The target was a DUF3841 domain-containing protein from Bacillales.

Target sequence: MIVYTVQKLTTYKLMREQGYLTGNFKYAMFPEAYKWMMDQMEKRLPNYKSEVPPIWVWERRVNRNEQGLFKKGTKGVILKLDIPKENILWSPFEEWHSILNEGPITFDELEYNEFDKRGYLLHEIKETWERLFDMDWLESRPKEWAGNFDDEWMQGVTPKITMNQIVKVERFIAK

Starting minibinder: NLFRELLRRFFFSEGGFGDPDYVEEFQTLVEEALEESDTPKREIFVKQMSEKFNKKLKKFLAEKS

Co-folded model of the target and the binder:
């Protein structure tokens, strides 16, 4: 399937030299969330071992004018890739932030308030996190609580990308 | 959508704490995203991201001094 990833030009040059690219732990600001996602990748993706962080991919072309990806003036690339569907674990970008914040994924505000009132331990909160991958359940939530699911940005994680998967390279300078 | 811009800045925020303009822009975006929040879930996310950002900023400033 066609997906997109944004990388620094220097990272792309390394990928060209070695023939592949994997994630890098030095950028793991959210260690508990990243460990959990890597464990999910091990459970759900064929032949993945939980040793390196993922490559983040997008189903839609990333706009080079989107702020916050890189510091202004950074040389970057947008990689258009053709990756086997079975090698990508998809999740909603906005709901992923529940996990980055170490909060529960809940059906409605009532369930959220129950977690908040009782002061649940992290392991109890983590039991809700697999709901991240249940798109039908996420879409069934009240719109007054969760908003319109059709507006969700779908993000993907894949263990590794290779030079032979590249369809197109677009260079840019971050604004 | 301001909420999505805030999420992106939060997710990719590593290395920005030393830039006063970045810090000010993030805090301004938090205030604007709260005013435009259209669901309780988004309002909760904005508050949590702000708290987590401010804790990390405070830690960064303490280590710098």

All structures and binding effects below are computed predictions, which only experiments could confirm.

## Trial 1

The starting binder, the first template, received F3K and Q48M. Its Phe3 had rested against target Glu94, while Gln48 touched target Asn101 and hydrogen-bonded to Tyr112. The variant was predicted to be a worse binder than the template and was dropped. It could not be placed reliably on the target, so its contacts offered no explanation.

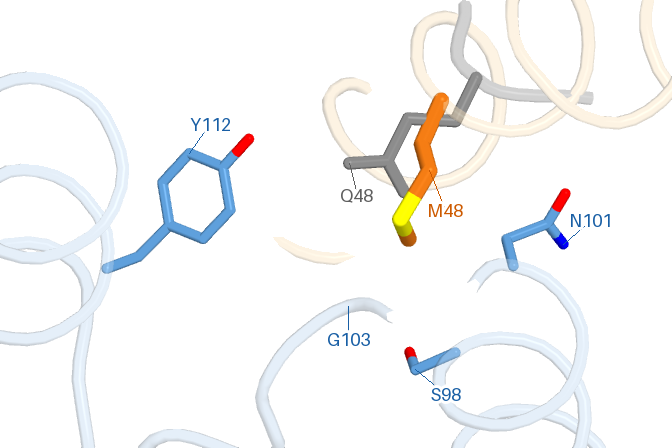
Q48M near target Asn101 and Tyr112, with the old side chain gray, the new one orange and target residues blue. The close-ups each come from a single predicted structure, whose polar contacts are dashed; the text counts only contacts that most of the models share.

## Trial 2

R8L and F11Q altered helix 1. Arg8 had formed a salt bridge with target Glu66 and touched Leu69 and Trp153; Phe11 lay against target Tyr34, Trp56 and Leu100. The prediction was a large improvement, and this became the template. Leu8 met target Trp58 and Phe93, while Gln11 fitted among target Phe93, Trp96, His97 and Leu100 and hydrogen-bonded to Gln155. Leucine probably suited the aromatic surface, and glutamine supplied a polar partner within it, though their contributions could not be separated.

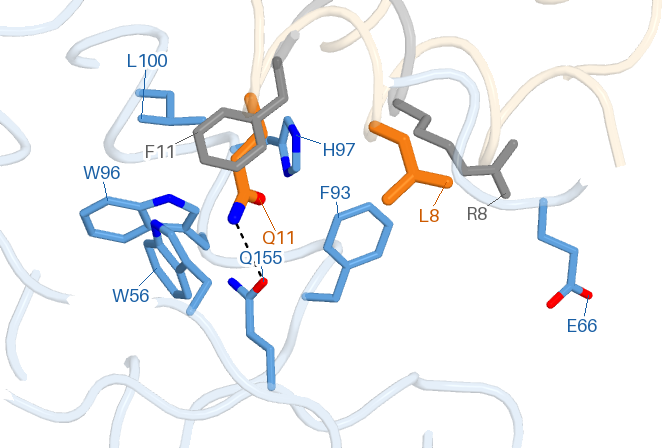
R8L and F11Q with target Glu66, Phe93, His97 and Gln155.

## Trial 3

G18D and T39S changed two loop residues. Gly18 had made no lasting contact, and Thr39 leaned on target Trp145. Carrying both edits, the binder was predicted to bind better, and it became the template. Asp18 stayed clear of the target and Ser39 only grazed target Glu144 and Trp145, leaving the gain unexplained.

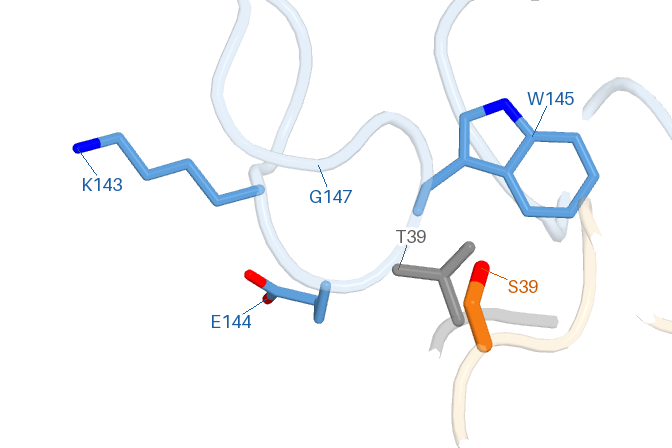
T39S beside target Glu144 and Trp145.

## Trial 4

R4P and L8V both fell in helix 1. Arg4 had hydrogen-bonded to the backbone of target Asp151 and touched Trp153; Leu8 contacted target Trp58, Gly68, Leu69, Phe93 and Trp153. The pair appeared strongly unfavorable to predicted binding and was discarded. Pro4 lost the hydrogen bond, and Val8 reached only target Leu69 and Phe93. Shorter reach may have been the cost, along with proline's poor fit in helices.

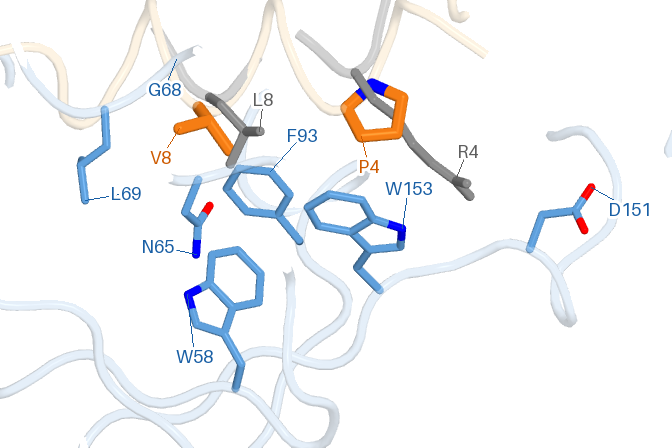
R4P and L8V near target Trp58, Phe93, Asp151 and Trp153.

## Trial 5

S13M changed a loop serine without a persistent contact, and R42H replaced a helix 3 arginine salt-bridged to target Glu94. After these edits, the binder showed a computed gain in affinity and became the template. Met13 reached target Phe30, and His42 still engaged target Glu94, now through a hydrogen bond. The added hydrophobic contact may have helped, and the salt bridge was apparently replaceable.

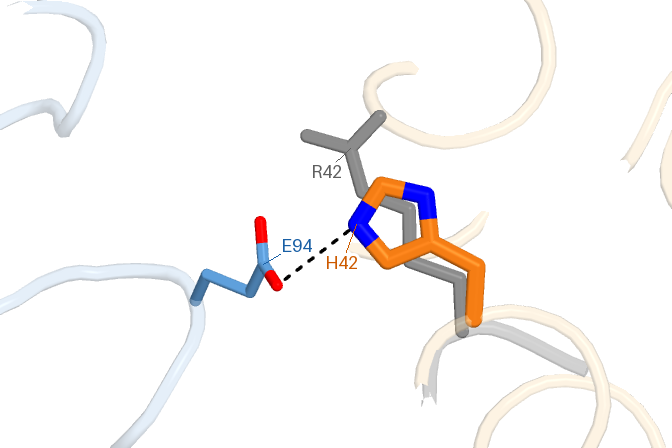
R42H beside target Glu94.

## Trial 6

L7M was paired with S50V. Leu7 had sat against target Phe93, Glu94 and His97, with a backbone hydrogen bond to His97; Ser50, in helix 3, lay outside the interface. The variant was modelled as a worse binder, so the template stayed. Met7 kept leucine's contacts and Val50 added none, but binder Phe3, His42 and Phe45 no longer nestled against target Glu94. The fit around that glutamate may have loosened.

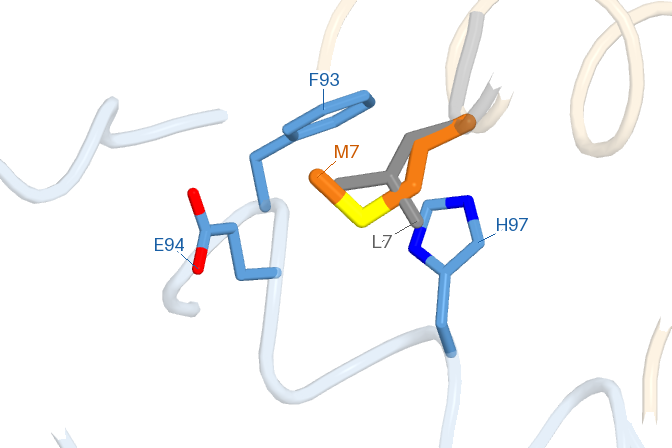
L7M among target Phe93, Glu94 and His97.

## Trial 7

L7M, at the same site, now accompanied F12L. Phe12 had touched target Trp56, Trp58 and Leu69. The computed verdict was a probable impairment, and neither edit was kept. Leu12 retained only target Leu69, suggesting it was too small to reach the tryptophans. Met7 preserved its contacts, but binder His42 and Phe45 again lost their close fit against target Glu94.

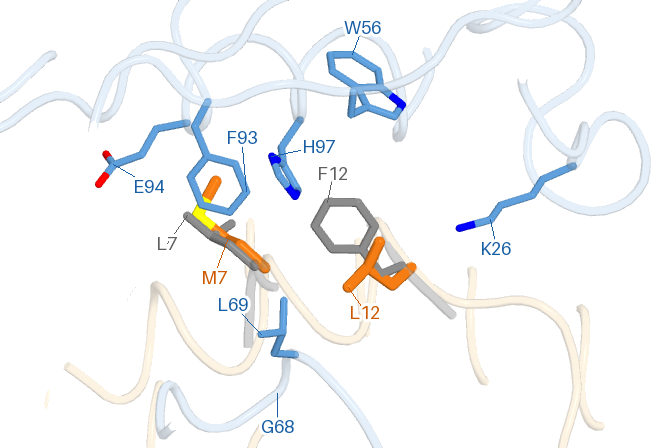
L7M and F12L with target Trp56, Leu69, Phe93 and His97.

## Trial 8

L7F and R9P replaced the leucine beside target Phe93, Glu94 and His97 and a helix 1 arginine touching target Gly68. Carrying them, the binder was expected to bind far worse, and it was set aside. Phe7 lost the target Glu94 contact and the hydrogen bond to His97, while Pro9 still touched target Gly68. The ring may have fitted poorly, and proline, lacking a backbone NH, may have distorted the helix.

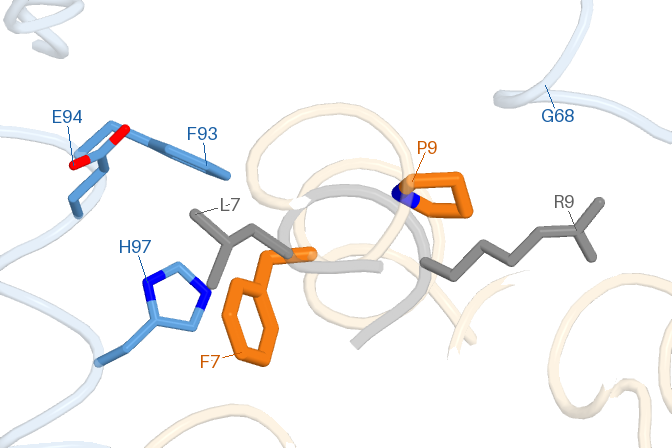
L7F and R9P near target Gly68, Phe93 and His97.

## Trial 9

G15N changed a loop glycine that brushed target Met29, and E43K reversed a helix 3 charge outside the interface. The pair seemed inconsequential for predicted binding, and the template stood. Asn15 hydrogen-bonded to the backbone of target Leu69 and touched Phe70; Lys43 found no partner. Binder Asp18 replaced Asp19 in a salt bridge with target Lys71, and binder Glu14 lost its bridge to target Lys8. Gains and losses in the loop perhaps cancelled.

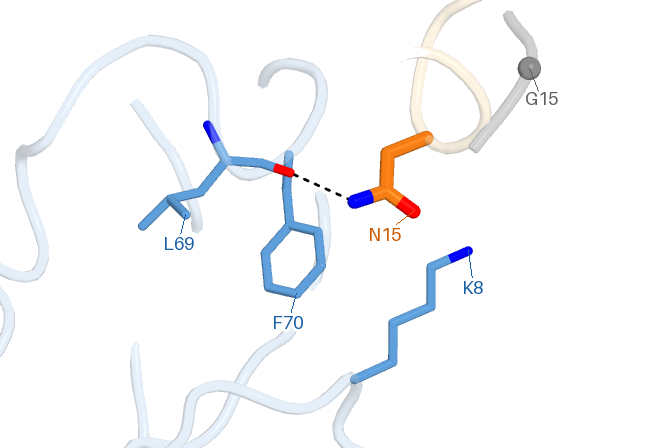
G15N near target Lys8, Leu69 and Phe70, with the old binder overlaid on the new pose.

## Trial 10

F3S removed the ring lying against target Glu94, and E14H replaced a loop glutamate salt-bridged to target Lys8 and Lys26. A large loss in affinity was predicted, and both edits were dropped. Ser3 had no lasting contact, and His14 touched target Tyr27 instead of the lysines. Losing Phe3 was a plausible cause, since the previous variant had given up one Glu14 bridge without a net cost.

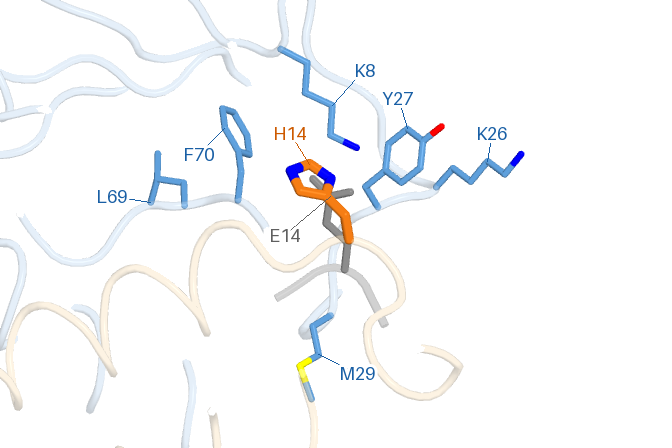
E14H with target Lys8, Lys26 and Tyr27.

## Trial 11

K41W and I44L altered helix 3. Lys41 had formed salt bridges with target Glu94 and Glu95 and touched Trp145, though it lay near the like-charged Arg141. Ile44 contacted target Tyr112 and Trp145. The variant was predicted to be a much worse binder and was not adopted. Trp41 touched target Glu94 and Trp145 but could form no salt bridges, and Leu44 kept only target Tyr112. This acidic patch probably preferred a positive charge, although the change at 44 could also have mattered.

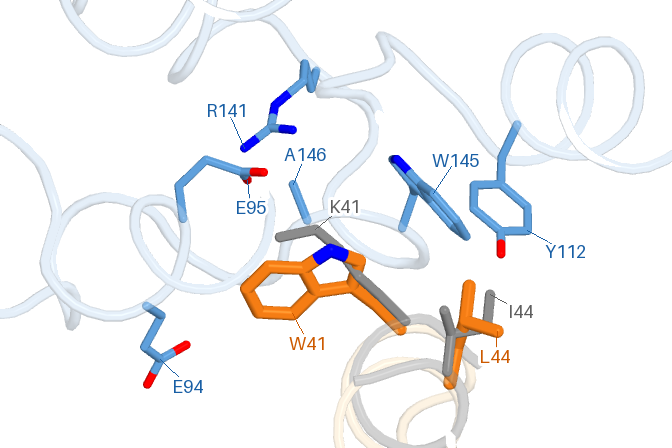
K41W and I44L near target Glu94, Glu95, Tyr112 and Trp145.

## Trial 12

F10Y added a hydroxyl to a helix 1 ring touching target Phe30, Leu100 and Asn101. M49N replaced a helix 3 methionine that skimmed target His97 and Asn101. The prediction was a probable impairment, leaving the template unchanged. Tyr10 hydrogen-bonded to target Asn101, and Asn49 to both His97 and Asn101, but binder Gln11 lost contact with target His97. The new bonds may not have repaid the cost of stripping water from polar groups.

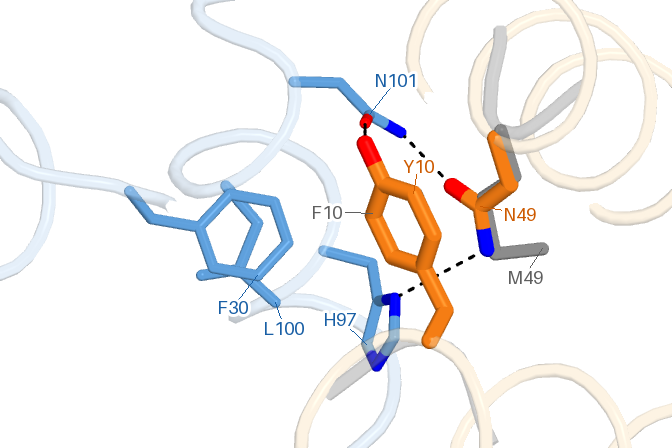
F10Y and M49N with target Phe30, His97, Leu100 and Asn101.

## Trial 13

L7A shortened the leucine against target Phe93, Glu94 and His97. Q11I replaced the glutamine that touched target Phe93, Trp96, His97 and Leu100 and hydrogen-bonded to Gln155. With both, the binder was modelled to bind far worse and was discarded. Ala7 kept only target Phe93 and His97, and Ile11 only Phe93 and Leu100. Both hydrogen bonds from these positions vanished, which, with the thinner packing, probably weakened the center of the interface.

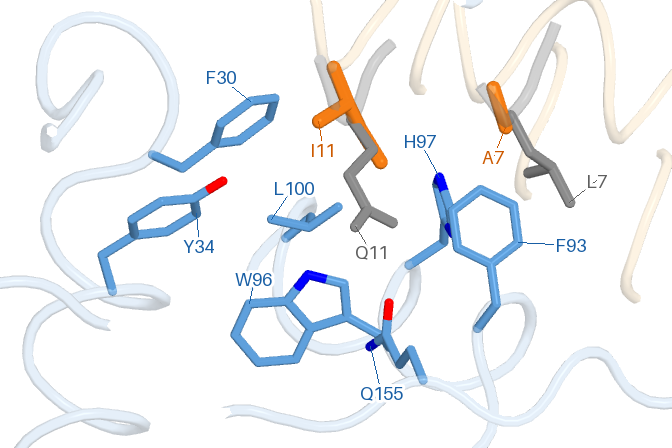
L7A and Q11I near target Phe93, Trp96, His97 and Gln155.

## Trial 14

E14R reversed the charge paired with target Lys8 and Lys26. K56I replaced a helix 3 lysine that touched target Met29 and hydrogen-bonded to its backbone. Together they appeared to make little difference to predicted binding, and the template was retained. Arg14 lay against target Tyr27, and Ile56 only brushed target Met29. The lost polar links seemed dispensable, which pointed further toward F3S as the problem in trial 10.

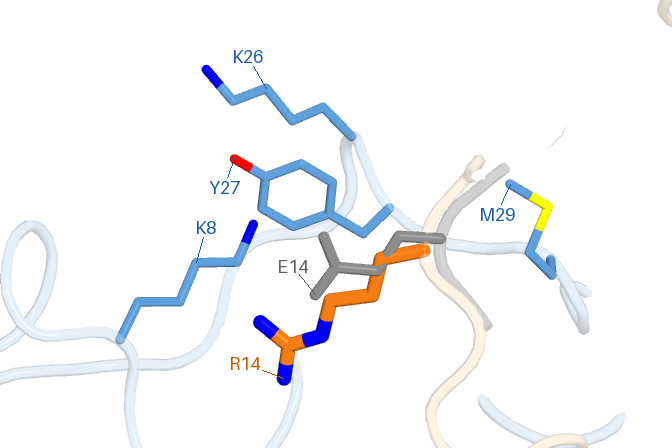
E14R with target Lys8, Lys26 and Tyr27.

## Trial 15

L7I moved the side-chain branch of the leucine facing target Phe93, Glu94 and His97, and M13F replaced the methionine on target Phe30. The binder showed a large computed loss in affinity, and neither edit was carried forward. Ile7 kept leucine's contacts, but binder His42 and Phe45 lost packing against target Glu94, as they had with Met7. Phe13 shifted to target Met29. Position 7 may have needed leucine's exact shape, though it was never changed alone.

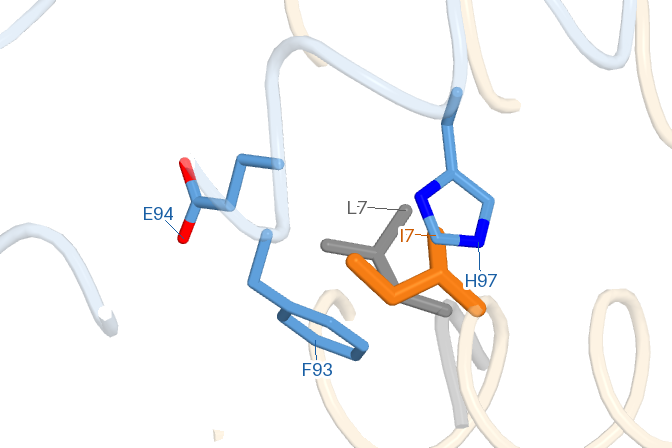
L7I among target Phe93, Glu94 and His97.

## Trial 16

R9Y replaced the arginine touching target Gly68, and P40A the early helix 3 proline resting on target Glu109. The variant was predicted to be a far worse binder and was dropped. Tyr9 still touched target Gly68, while Ala40 only grazed target Glu109 and Trp145. Binder Glu5 lost target Gln67, as it had with Pro9. These small shifts did not explain so large a decline.

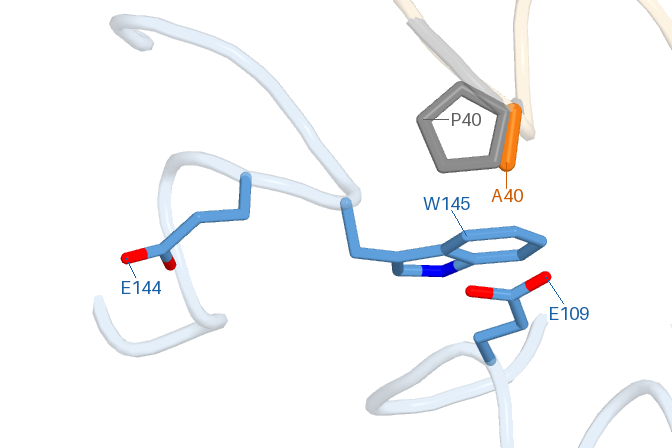
P40A near target Glu109, Glu144 and Trp145.

## Trial 17

F12S removed the ring contacting target Trp56, Trp58 and Leu69. Q48E charged the residue that touched target Asn101 and hydrogen-bonded to Tyr112. The computed outcome was a probable impairment, so the template stayed. Glu48 preserved both interactions, whereas Ser12 made only glancing contact with target Gly68 and Leu69. As with Leu12, losing the tryptophan contacts was the likelier cause.

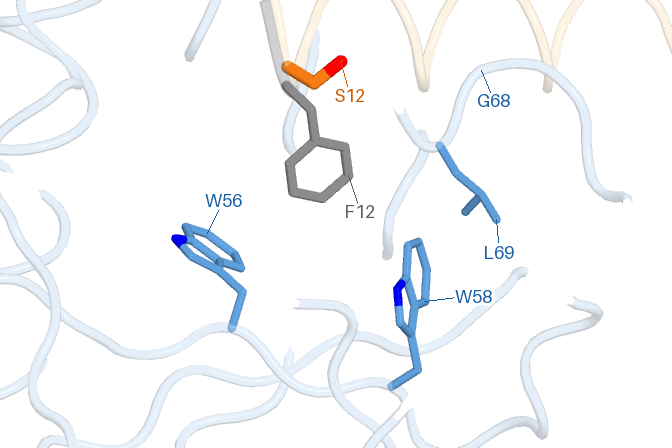
F12S with target Trp56, Trp58, Gly68 and Leu69.

## Trial 18

L8Y enlarged the leucine touching target Trp58, Glu66, Gly68, Phe93 and Trp153, and F10L shrank the residue against target Phe30, Leu100 and Asn101. Carrying these edits, the binder was predicted to bind far worse, and they were not kept. Tyr8 contacted target Trp58, Leu69 and Phe93, but Leu10 lost its hold altogether, and binder Leu7 lost its hydrogen bond to target His97. Extra bulk at 8 and too little at 10 may have displaced helix 1.

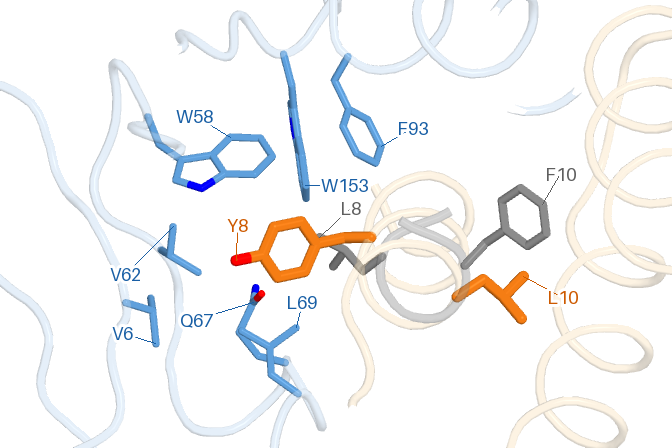
L8Y and F10L near target Trp58, Leu69, Phe93 and Trp153.

## The final design

The best design came from trial 5 and carried R8L, F11Q, S13M, G18D, T39S and R42H. It was predicted to bind far better than the starting binder, with a confidently modelled interface.

Final sequence: NLFRELLLRFQFMEGGFDDPDYVEEFQTLVEEALEESDSPKHEIFVKQMSEKFNKKLKKFLAEKS

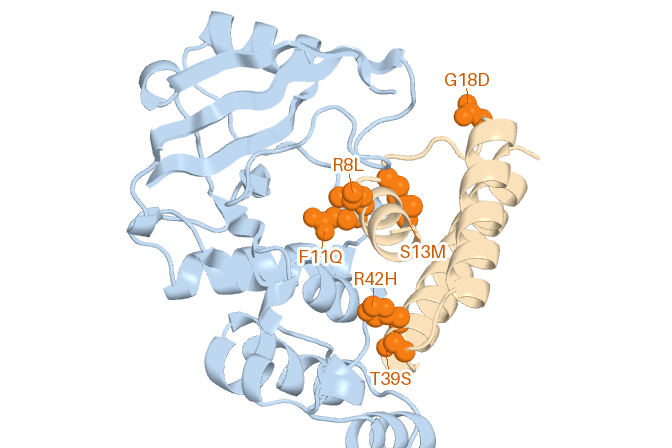
The final complex, with the target pale blue, the binder pale orange and side chains that differ from the start as orange spheres.

## What the target favored

Because edits came in pairs, single-position preferences were inferences. The predictions favored a closely fitted helix 1, with leucines at binder positions 7 and 8 around target Phe93 and glutamine at 11 reaching target Gln155. They also favored phenylalanine at 3 against target Glu94, at 10 against target Phe30 and Leu100, and at 12 against target Trp56 and Trp58. Arginines at 4 and 9 and methionine at 13 completed this side.

In helix 3, the predictions favored lysine at 41 for target Glu94 and Glu95, histidine at 42 as a hydrogen-bond partner for target Glu94, and isoleucine at 44 against target Tyr112 and Trp145. Pro40 and Gln48 were best left in place. Binder positions 14, 15, 43 and 56 appeared tolerant.

The changes to avoid, by these predictions, were prolines within helix 1, replacements for Leu7, smaller residues at the phenylalanine sites and loss of the charge at 41. Extra hydrogen bonds near target His97 and Asn101 brought no predicted benefit.